The target is an Rrf2 family transcriptional regulator.

Target sequence: MNHLLNISEGCSLAFHGLALIAENAPKRLNVKSVAAELQASEAHLAKVFQRLNKAGIISSVRGPSGGFVLNGPADEVSFLNVYEALEGVIKLNRCPLGKAVCSFNKCIFQGKLTKITRDMYKALDEIKLSDFTAEKN

Starting minibinder sequence: MSIEELVERIVKRRYRIAKKRGSPLSKRLFRNTAEGYIKAFEEALNENPSEEEAREARRAIEVIKELLKKLEEEE

This is the structural model for those sequences.
């Protein structure tokens, strides 16, 4: 099925996985339990969590009682930080479809797709992990 | 709003968090974001930008570098 909004599976796993980690903080969650809750591939989620750990957003503890926790205050991390850990910085090209060259002098979308795309990045930067901690519920 | 203005707003927001909270996490996130965008704008400048694109990229780089400098001076 092809959806109009197309967020990568990796980013979707990162957003949902971090929301679960934040909700359960300070309890450690392992990849297996999070993958079961999200009905996701353990292998894929493990790769995503490794990238989040490398970015410093989560920390891991090894061993039988190990798992992942947030690596700092939840109100300091936005979903845009998470996106950047997976995808890198925002694409700087002016065309929302990524075209380097356009045959039209004026955008056929009248700037509307560009505005929506940029508002989506802004919205991601406004969502904090602290929105999901148990104290916020 | 231009992409440069959006990036400047994002970097400034993270600078304020890092400055206010002072945590290692917020500083790491700010520095990584700021350095990533400087590199991205520098790469864009090397790929035949229009005059306006070059001007806006250079301004964004200058703003971001000043914020990095300000954070370092507070340490």
């Amino acid at each position: 099925m092809n959806h109009l909004l197309n967020i990568s599976e990796g980013c979707s796993l990162a957003f949902h996985g971090l929301a679960l980690i934040a909700e359960n903080a300070p309890k450690r969650l392992n990849v297996k339990s999070v993958a079961a809750e999200l009905q996701a591939s353990e292998a894929h989620l493990a790769k995503v969590f490794q990238r989040l750990n490398k970015a410093g957003i989560i920390s891991s503890v090894r061993g039988p009682s190990g798992g992942f926790v947030l690596n700092g205050p939840a109100d300091e991390v936005s979903f845009l930080n998470v996106y950047e850990a997976l995808e890198g910085v925002i694409k700087l090209n002016r065309c929302p479809l990524g075209k380097a060259v356009c045959s039209f002098n004026k955008c056929i979308f009248q700037g509307k797709l560009t505005k929506i795309t940029r508002d989506m990045y802004k919205a991601l930067d406004e969502i904090k992990l602290s929105d999901f901690t148990a104290e916020k519920n | 709003m231009s992409i440069e203005e959006l990036v400047e707003r994002i970097v400034k927001r993270r600078y304020r968090i890092a400055k206010k909270r002072g945590s290692p996490l917020s500083k790491r996130l700010f520095r990584n974001t700021a350095e990533g965008y400087i590199k991205a704008f520098e790469e864009a400048l090397n790929e035949n930008p229009s005059e306006e694109e070059a001007r806006e990229a250079r301004r964004a780089i200058e703003v971001i570098k000043e914020l990095l400098k300000k954070l370092e001076e507070e340490e």

All structures and binding effects described here are computed rather than measured, and may be mistaken.

## Variant 1: V7F, L29S, Y37W

The starting design is the first template, the design to beat. Mutating it with V7F in helix 1 and L29S and Y37W in helix 2 sends computed binding far down. No reliable complex is predicted. In the template, Y37 hydrogen-bonds to target E84 and the I90 backbone while lying against V89, I90 and L92. Tryptophan probably cannot reproduce this fit, though the other mutations may share the blame.

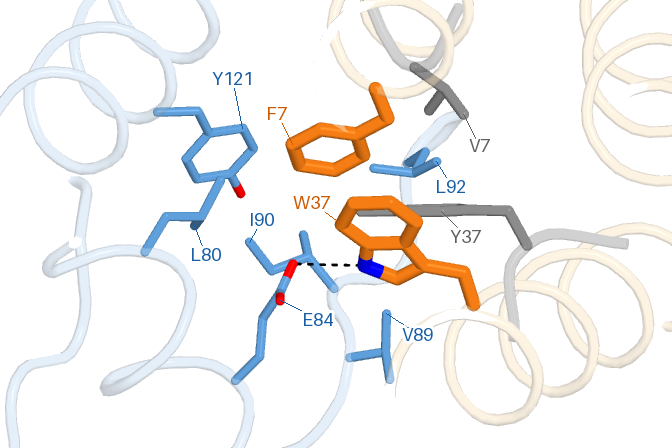
Y37W and V7F near target E84, V89, I90 and L92, with old side chains gray, new ones orange and target residues blue. Throughout, dashed lines are the polar contacts of just the one model drawn; some don't hold up in repeat predictions, and the text doesn't count them.

## Variant 2: I10R

I10R, in helix 1, underperforms in silico. Arginine keeps the isoleucine's contact with target L80, reaches Y121 and forms salt bridges with E84 and D125. However, binder R14 already pairs with those acids, so the arginines may compete. Binder E4 also loses its salt bridge to target R94.

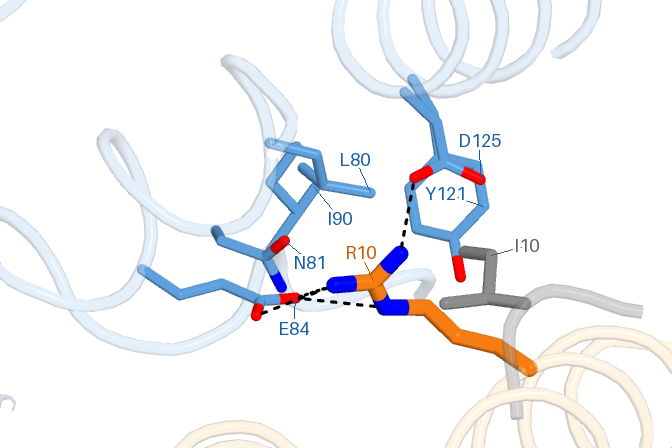
I10R among target L80, E84, Y121 and D125.

## Variant 3: I10M, R28E, E56D

With I10M, R28E and E56D, one in each helix, predicted affinity is far lower. The template's R28 hydrogen-bonds to the backbone of target K54, a donor role that glutamate cannot fill. This may contribute, but without a dependable structure the cause stays open.

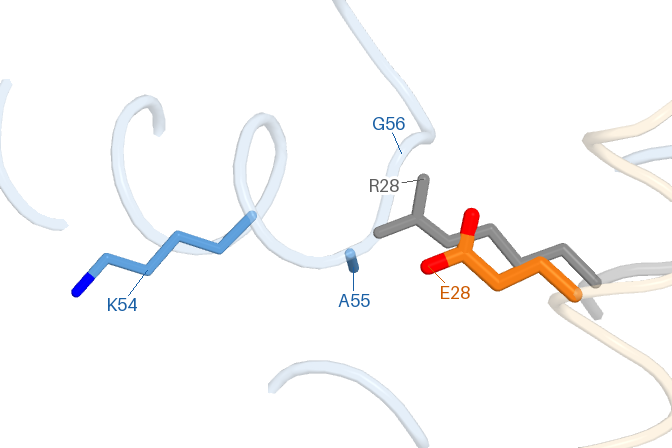
R28E beside target K54, A55 and G56.

## Variant 4: L25I

The calculation disfavors L25I, at the start of helix 2. Leucine rests against target G72 and V77, whereas isoleucine meets G56 instead, and the backbone of binder S26 loses its hydrogen bond to target E76. Branching nearer the backbone seems to suit this spot poorly.

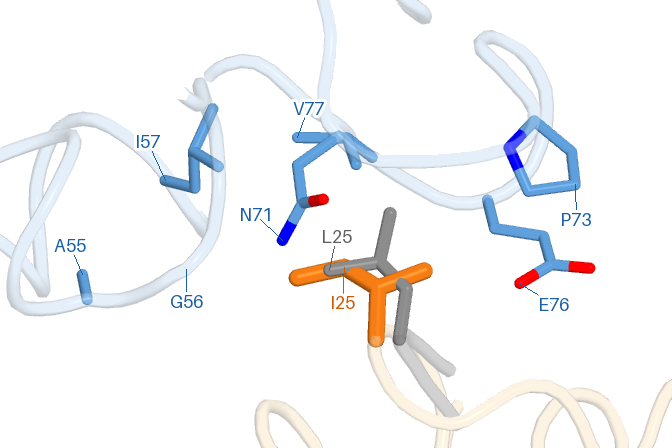
L25I near target G56, E76 and V77.

## Variant 5: L25Q, E53K, E56T

Combining L25Q with E53K and E56T in helix 3 leaves computed binding about level, so the template stays. Glutamine retains the leucine's contacts, and its amide adds hydrogen bonds to target E76 and the backbone of G72 and P73. Meanwhile, binder positions 4, 53 and 56 lose their salt bridges to target R94. The gains and losses plausibly cancel.

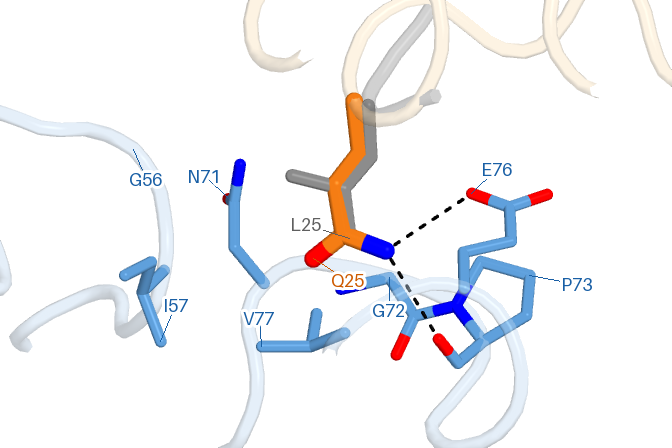
L25Q with target G72, P73, E76 and V77.

## Variant 6: L6A, Y37E, E53R

L6A, Y37E and E53R, spread over the three helices, lower predicted affinity. Alanine no longer reaches target R118 and Y121. Glutamate at binder position 37 keeps only the contact with target V89, and binder R53 cannot pair with target R94 as E53 does. Any of these losses could matter.

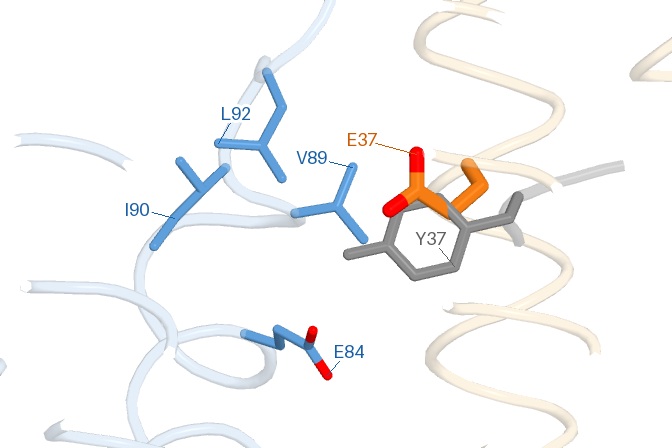
Y37E facing target E84, V89, I90 and L92.

## Variant 7: S2W, L25H, S26Y

S2W near the N-terminus, with L25H and S26Y in helix 2, is strongly disfavored by the calculation. The binder cannot be placed with confidence. The template's L25 and S26 lie against target G72, E76 and V77, where rigid rings may be hard to accommodate.

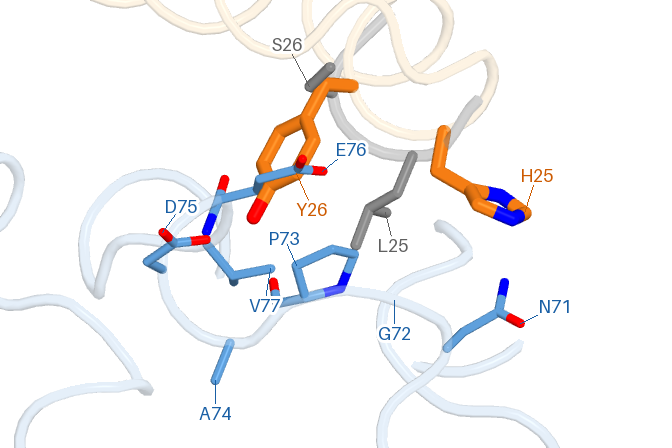
L25H and S26Y, laid onto the template's pose, near target G72, E76 and V77.

## Variant 8: L29W, Y37W, E56W

Computed binding falls steeply with L29W and Y37W in helix 2 and E56W in helix 3. No trustworthy arrangement emerges. Bulky indoles replace a leucine lying against target V77 and N81, the tyrosine bonded to E84 and an acid paired with R94. Both variants containing Y37W fare badly, but neither isolates it.

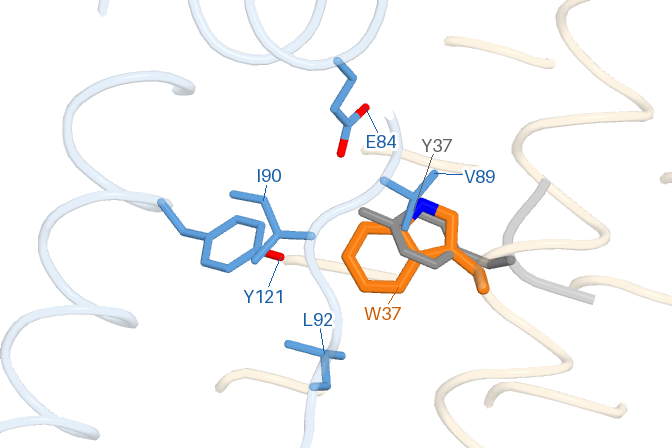
Y37W near target E84, V89, I90, L92 and Y121.

## Variant 9: S2W, R13D, R14T

The variant joining S2W to R13D and R14T in helix 1 underperforms by a wide margin in silico. Tryptophan gains contacts with target R94, P96, T114 and T117. Yet the arginines' salt bridges to target E84 and D125 disappear, and binder D13 puts a negative charge beside target D125. The electrostatic cost probably outweighs the added packing.

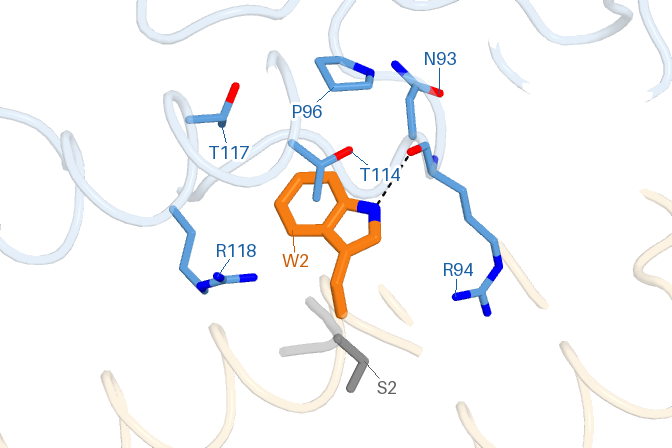
S2W among target R94, P96, T114 and T117.

## Variant 10: A40V

Predicted affinity is lower with A40V in helix 2. Alanine fits against target L92, while valine only grazes V89 and K91. Binder Y37, a turn away, loses its hydrogen bond to target E84 and its contact with L92, suggesting that the branched side chain disturbs the local fit.

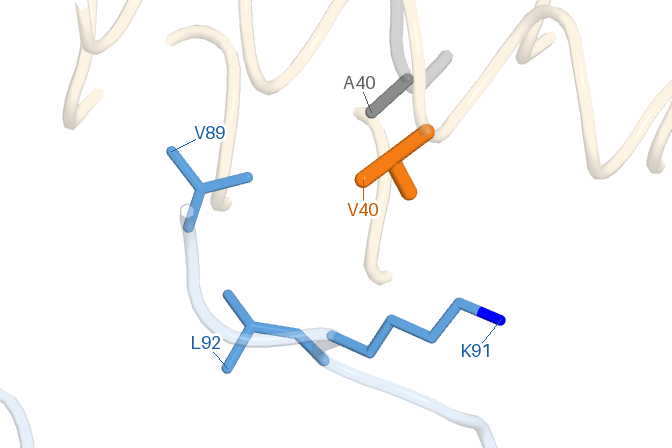
A40V beside target V89, K91 and L92.

## Variant 11: R16E

R16E, in helix 1, outperforms the template in silico and is carried forward. Neither side chain makes a lasting contact with the target, so direct interactions do not explain the gain. Elsewhere, binder V7 now meets target I90, and binder R9 no longer sits close to the like-charged target K122. Reducing the positive charge of this arginine-rich helix may help.

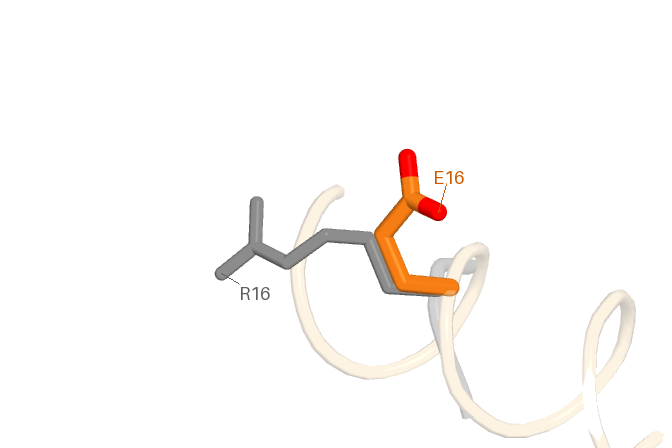
R16E, with no target residue near enough to be drawn.

## Variant 12: R21K, R28K, L29V

R21K in helix 1, with R28K and L29V in helix 2, drives computed binding sharply down. Binder K21 preserves the salt bridge to target D75, but K28 lacks the arginine's hydrogen bonds to the target backbone at K54 and A55. The shorter V29 hardly reaches target N81, and binder T33 loses its bond to target E84. Conservative mutations can apparently add up to a large cost.

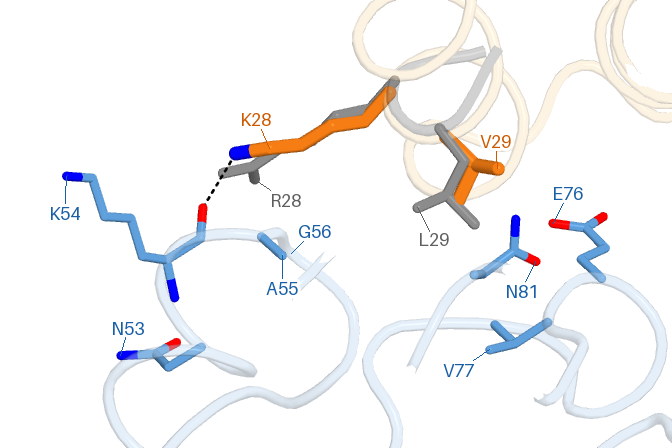
R28K and L29V near target K54, A55, G56 and N81.

## Variant 13: R14V, S26N, R28N

The calculation heavily disfavors R14V in helix 1 combined with S26N and R28N in helix 2. The modelled complex is too uncertain to interpret. Valine cannot supply the salt bridges that binder R14 makes with target E84 and D125, and binder N28 may be too short to reach the target backbone.

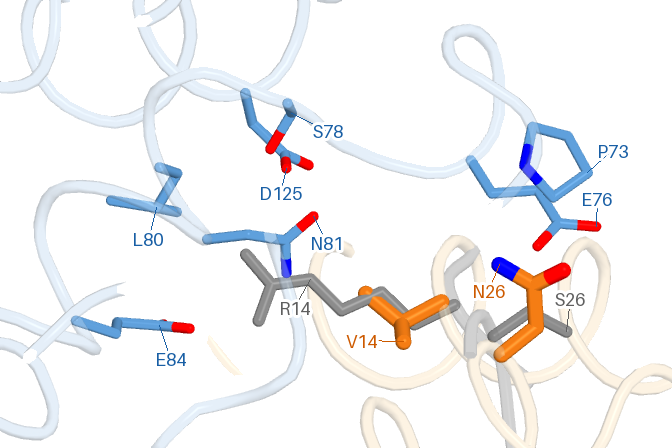
R14V and S26N, laid onto the template's pose, near target E76, E84 and D125.

## Variant 14: I17M, L25Q, E43R

With I17M in helix 1 and L25Q and E43R in helix 2, predicted affinity is higher, and all three enter the template. Methionine touches target E76 as isoleucine does, and binder position 43 has no steady partner before or after. Glutamine again hydrogen-bonds to target E76 and the G72 and P73 backbone, this time with the acids of helix 3 intact. It is the likeliest contributor, though it is not tested alone.

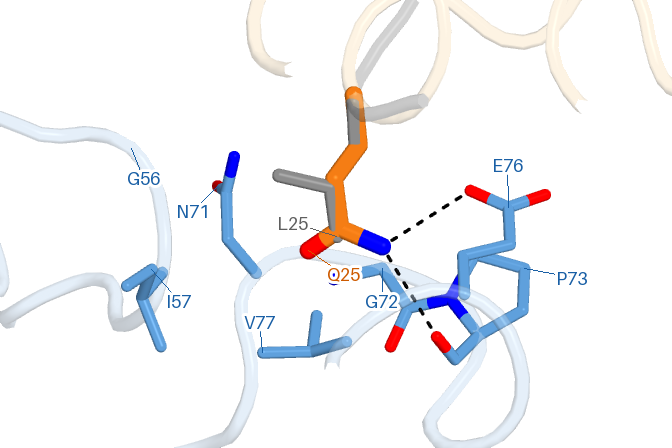
L25Q beside target G72, P73, E76 and V77.

## Variant 15: R14A, S23T, A40E

R14A in helix 1, S23T in the following loop and A40E in helix 2 together underperform in silico. Threonine keeps the serine's hydrogen bond to target E76. Glutamate extends along target V89, K91 and L92 and bonds to the L92 backbone, although binder Y37 loses touch with that leucine. Binder A14 gives up the salt bridges to target E84 and D125, probably the main cost.

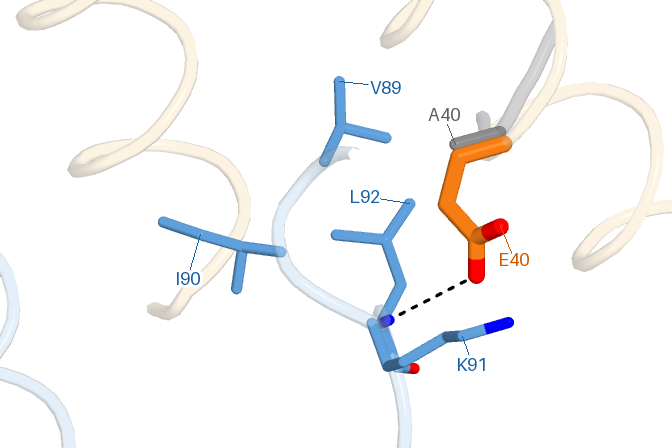
A40E alongside target V89, I90, K91 and L92.

## Variant 16: I10R, S26A, A40E

I10R in helix 1, with S26A and A40E in helix 2, raises computed binding, and this variant becomes the template. Binder E40 again bonds to the backbone of target L92, and the backbone of A26 bonds to target E76.

Binder R10 lies against target L80 and Y121 and pairs with E84 and D125, as in variant 2. Here, however, binder R14 releases those acids and hydrogen-bonds to target N81 and the E76 backbone. This division of labor may explain why a mutation disfavored alone is accepted here, although the gain could come from its companions.

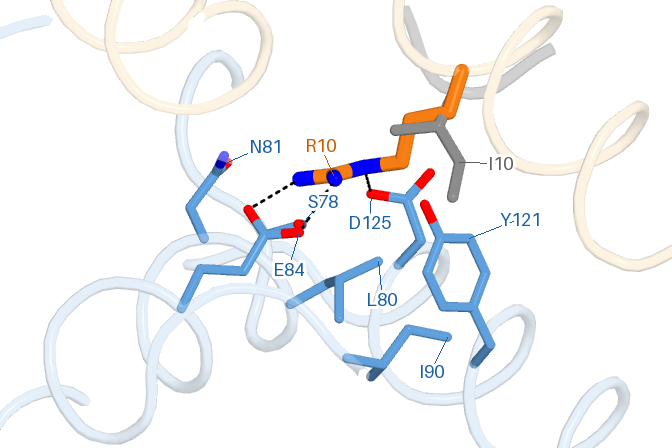
I10R with target L80, N81, E84, Y121 and D125.

## Variant 17: T33S, A44V, A57L

T33S and A44V in helix 2, with A57L in helix 3, are favored by the calculation and kept. Serine preserves the threonine's hydrogen bond to target E84. Neither alanine has a steady target contact, whereas valine rests against target N93 and leucine just brushes it. Binder I3 and E4 also engage that asparagine, so a closer fit around it may account for the gain.

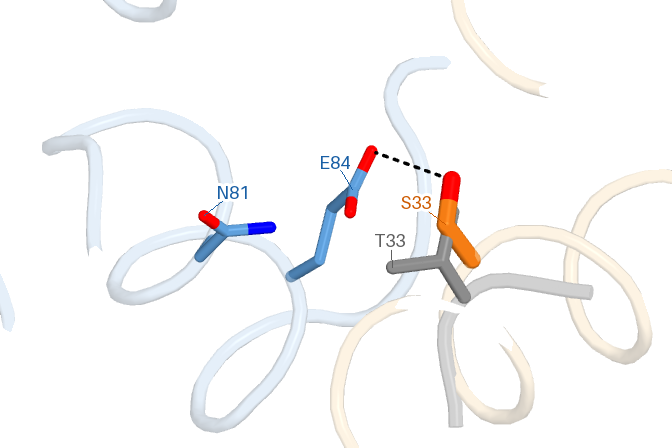
T33S near target N81 and E84.

## The resulting design

Variant 17 is the best design overall, with far higher predicted affinity than the start. It carries I10R, R16E, I17M, L25Q, S26A, T33S, A40E, E43R, A44V and A57L.

Final sequence: MSIEELVERRVKRRYEMAKKRGSPQAKRLFRNSAEGYIKEFERVLNENPSEEEARELRRAIEVIKELLKKLEEEE

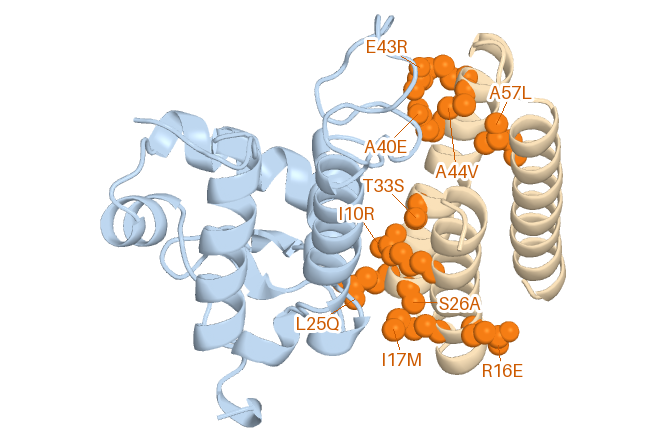
The whole final complex, with the target pale blue, the binder pale orange and side chains that differ from the start as orange spheres.

## What the target wants

The predictions favor a helix 1 that presents arginines to the target's acids: R10 to target E84 and D125, R13 to D125, and R21 to D75 and E76. Binder R14 appears to complement R10 best when it has separate partners. Hydrophobic I3 and L6 on the binder cover target L92, R118 and Y121, while glutamate is preferred to arginine at binder position 16, off the interface.

Around target G72 to E76, the models favor hydrogen bonding from binder S23, Q25 and the backbone of a small residue at 26. Further along helix 2, they retain a long donor at 28 for the target backbone, leucine at 29 against target V77 and N81, a small hydroxyl residue at 33 for target E84, and tyrosine at 37 against target V89 and I90. Binder E40 and V44 extend the interface to target K91 and N93, though each is favored only in combination with other mutations.

The calculation disfavors the β-branched isoleucine at binder position 25 and valine at 40, each tested alone. Every variant that replaces binder R14, R28, L29 or Y37 also has lower predicted affinity, as does the one that sets an acid beside target D125. Those mutations always come with others, so their individual costs are uncertain, but the predictions favor avoiding them.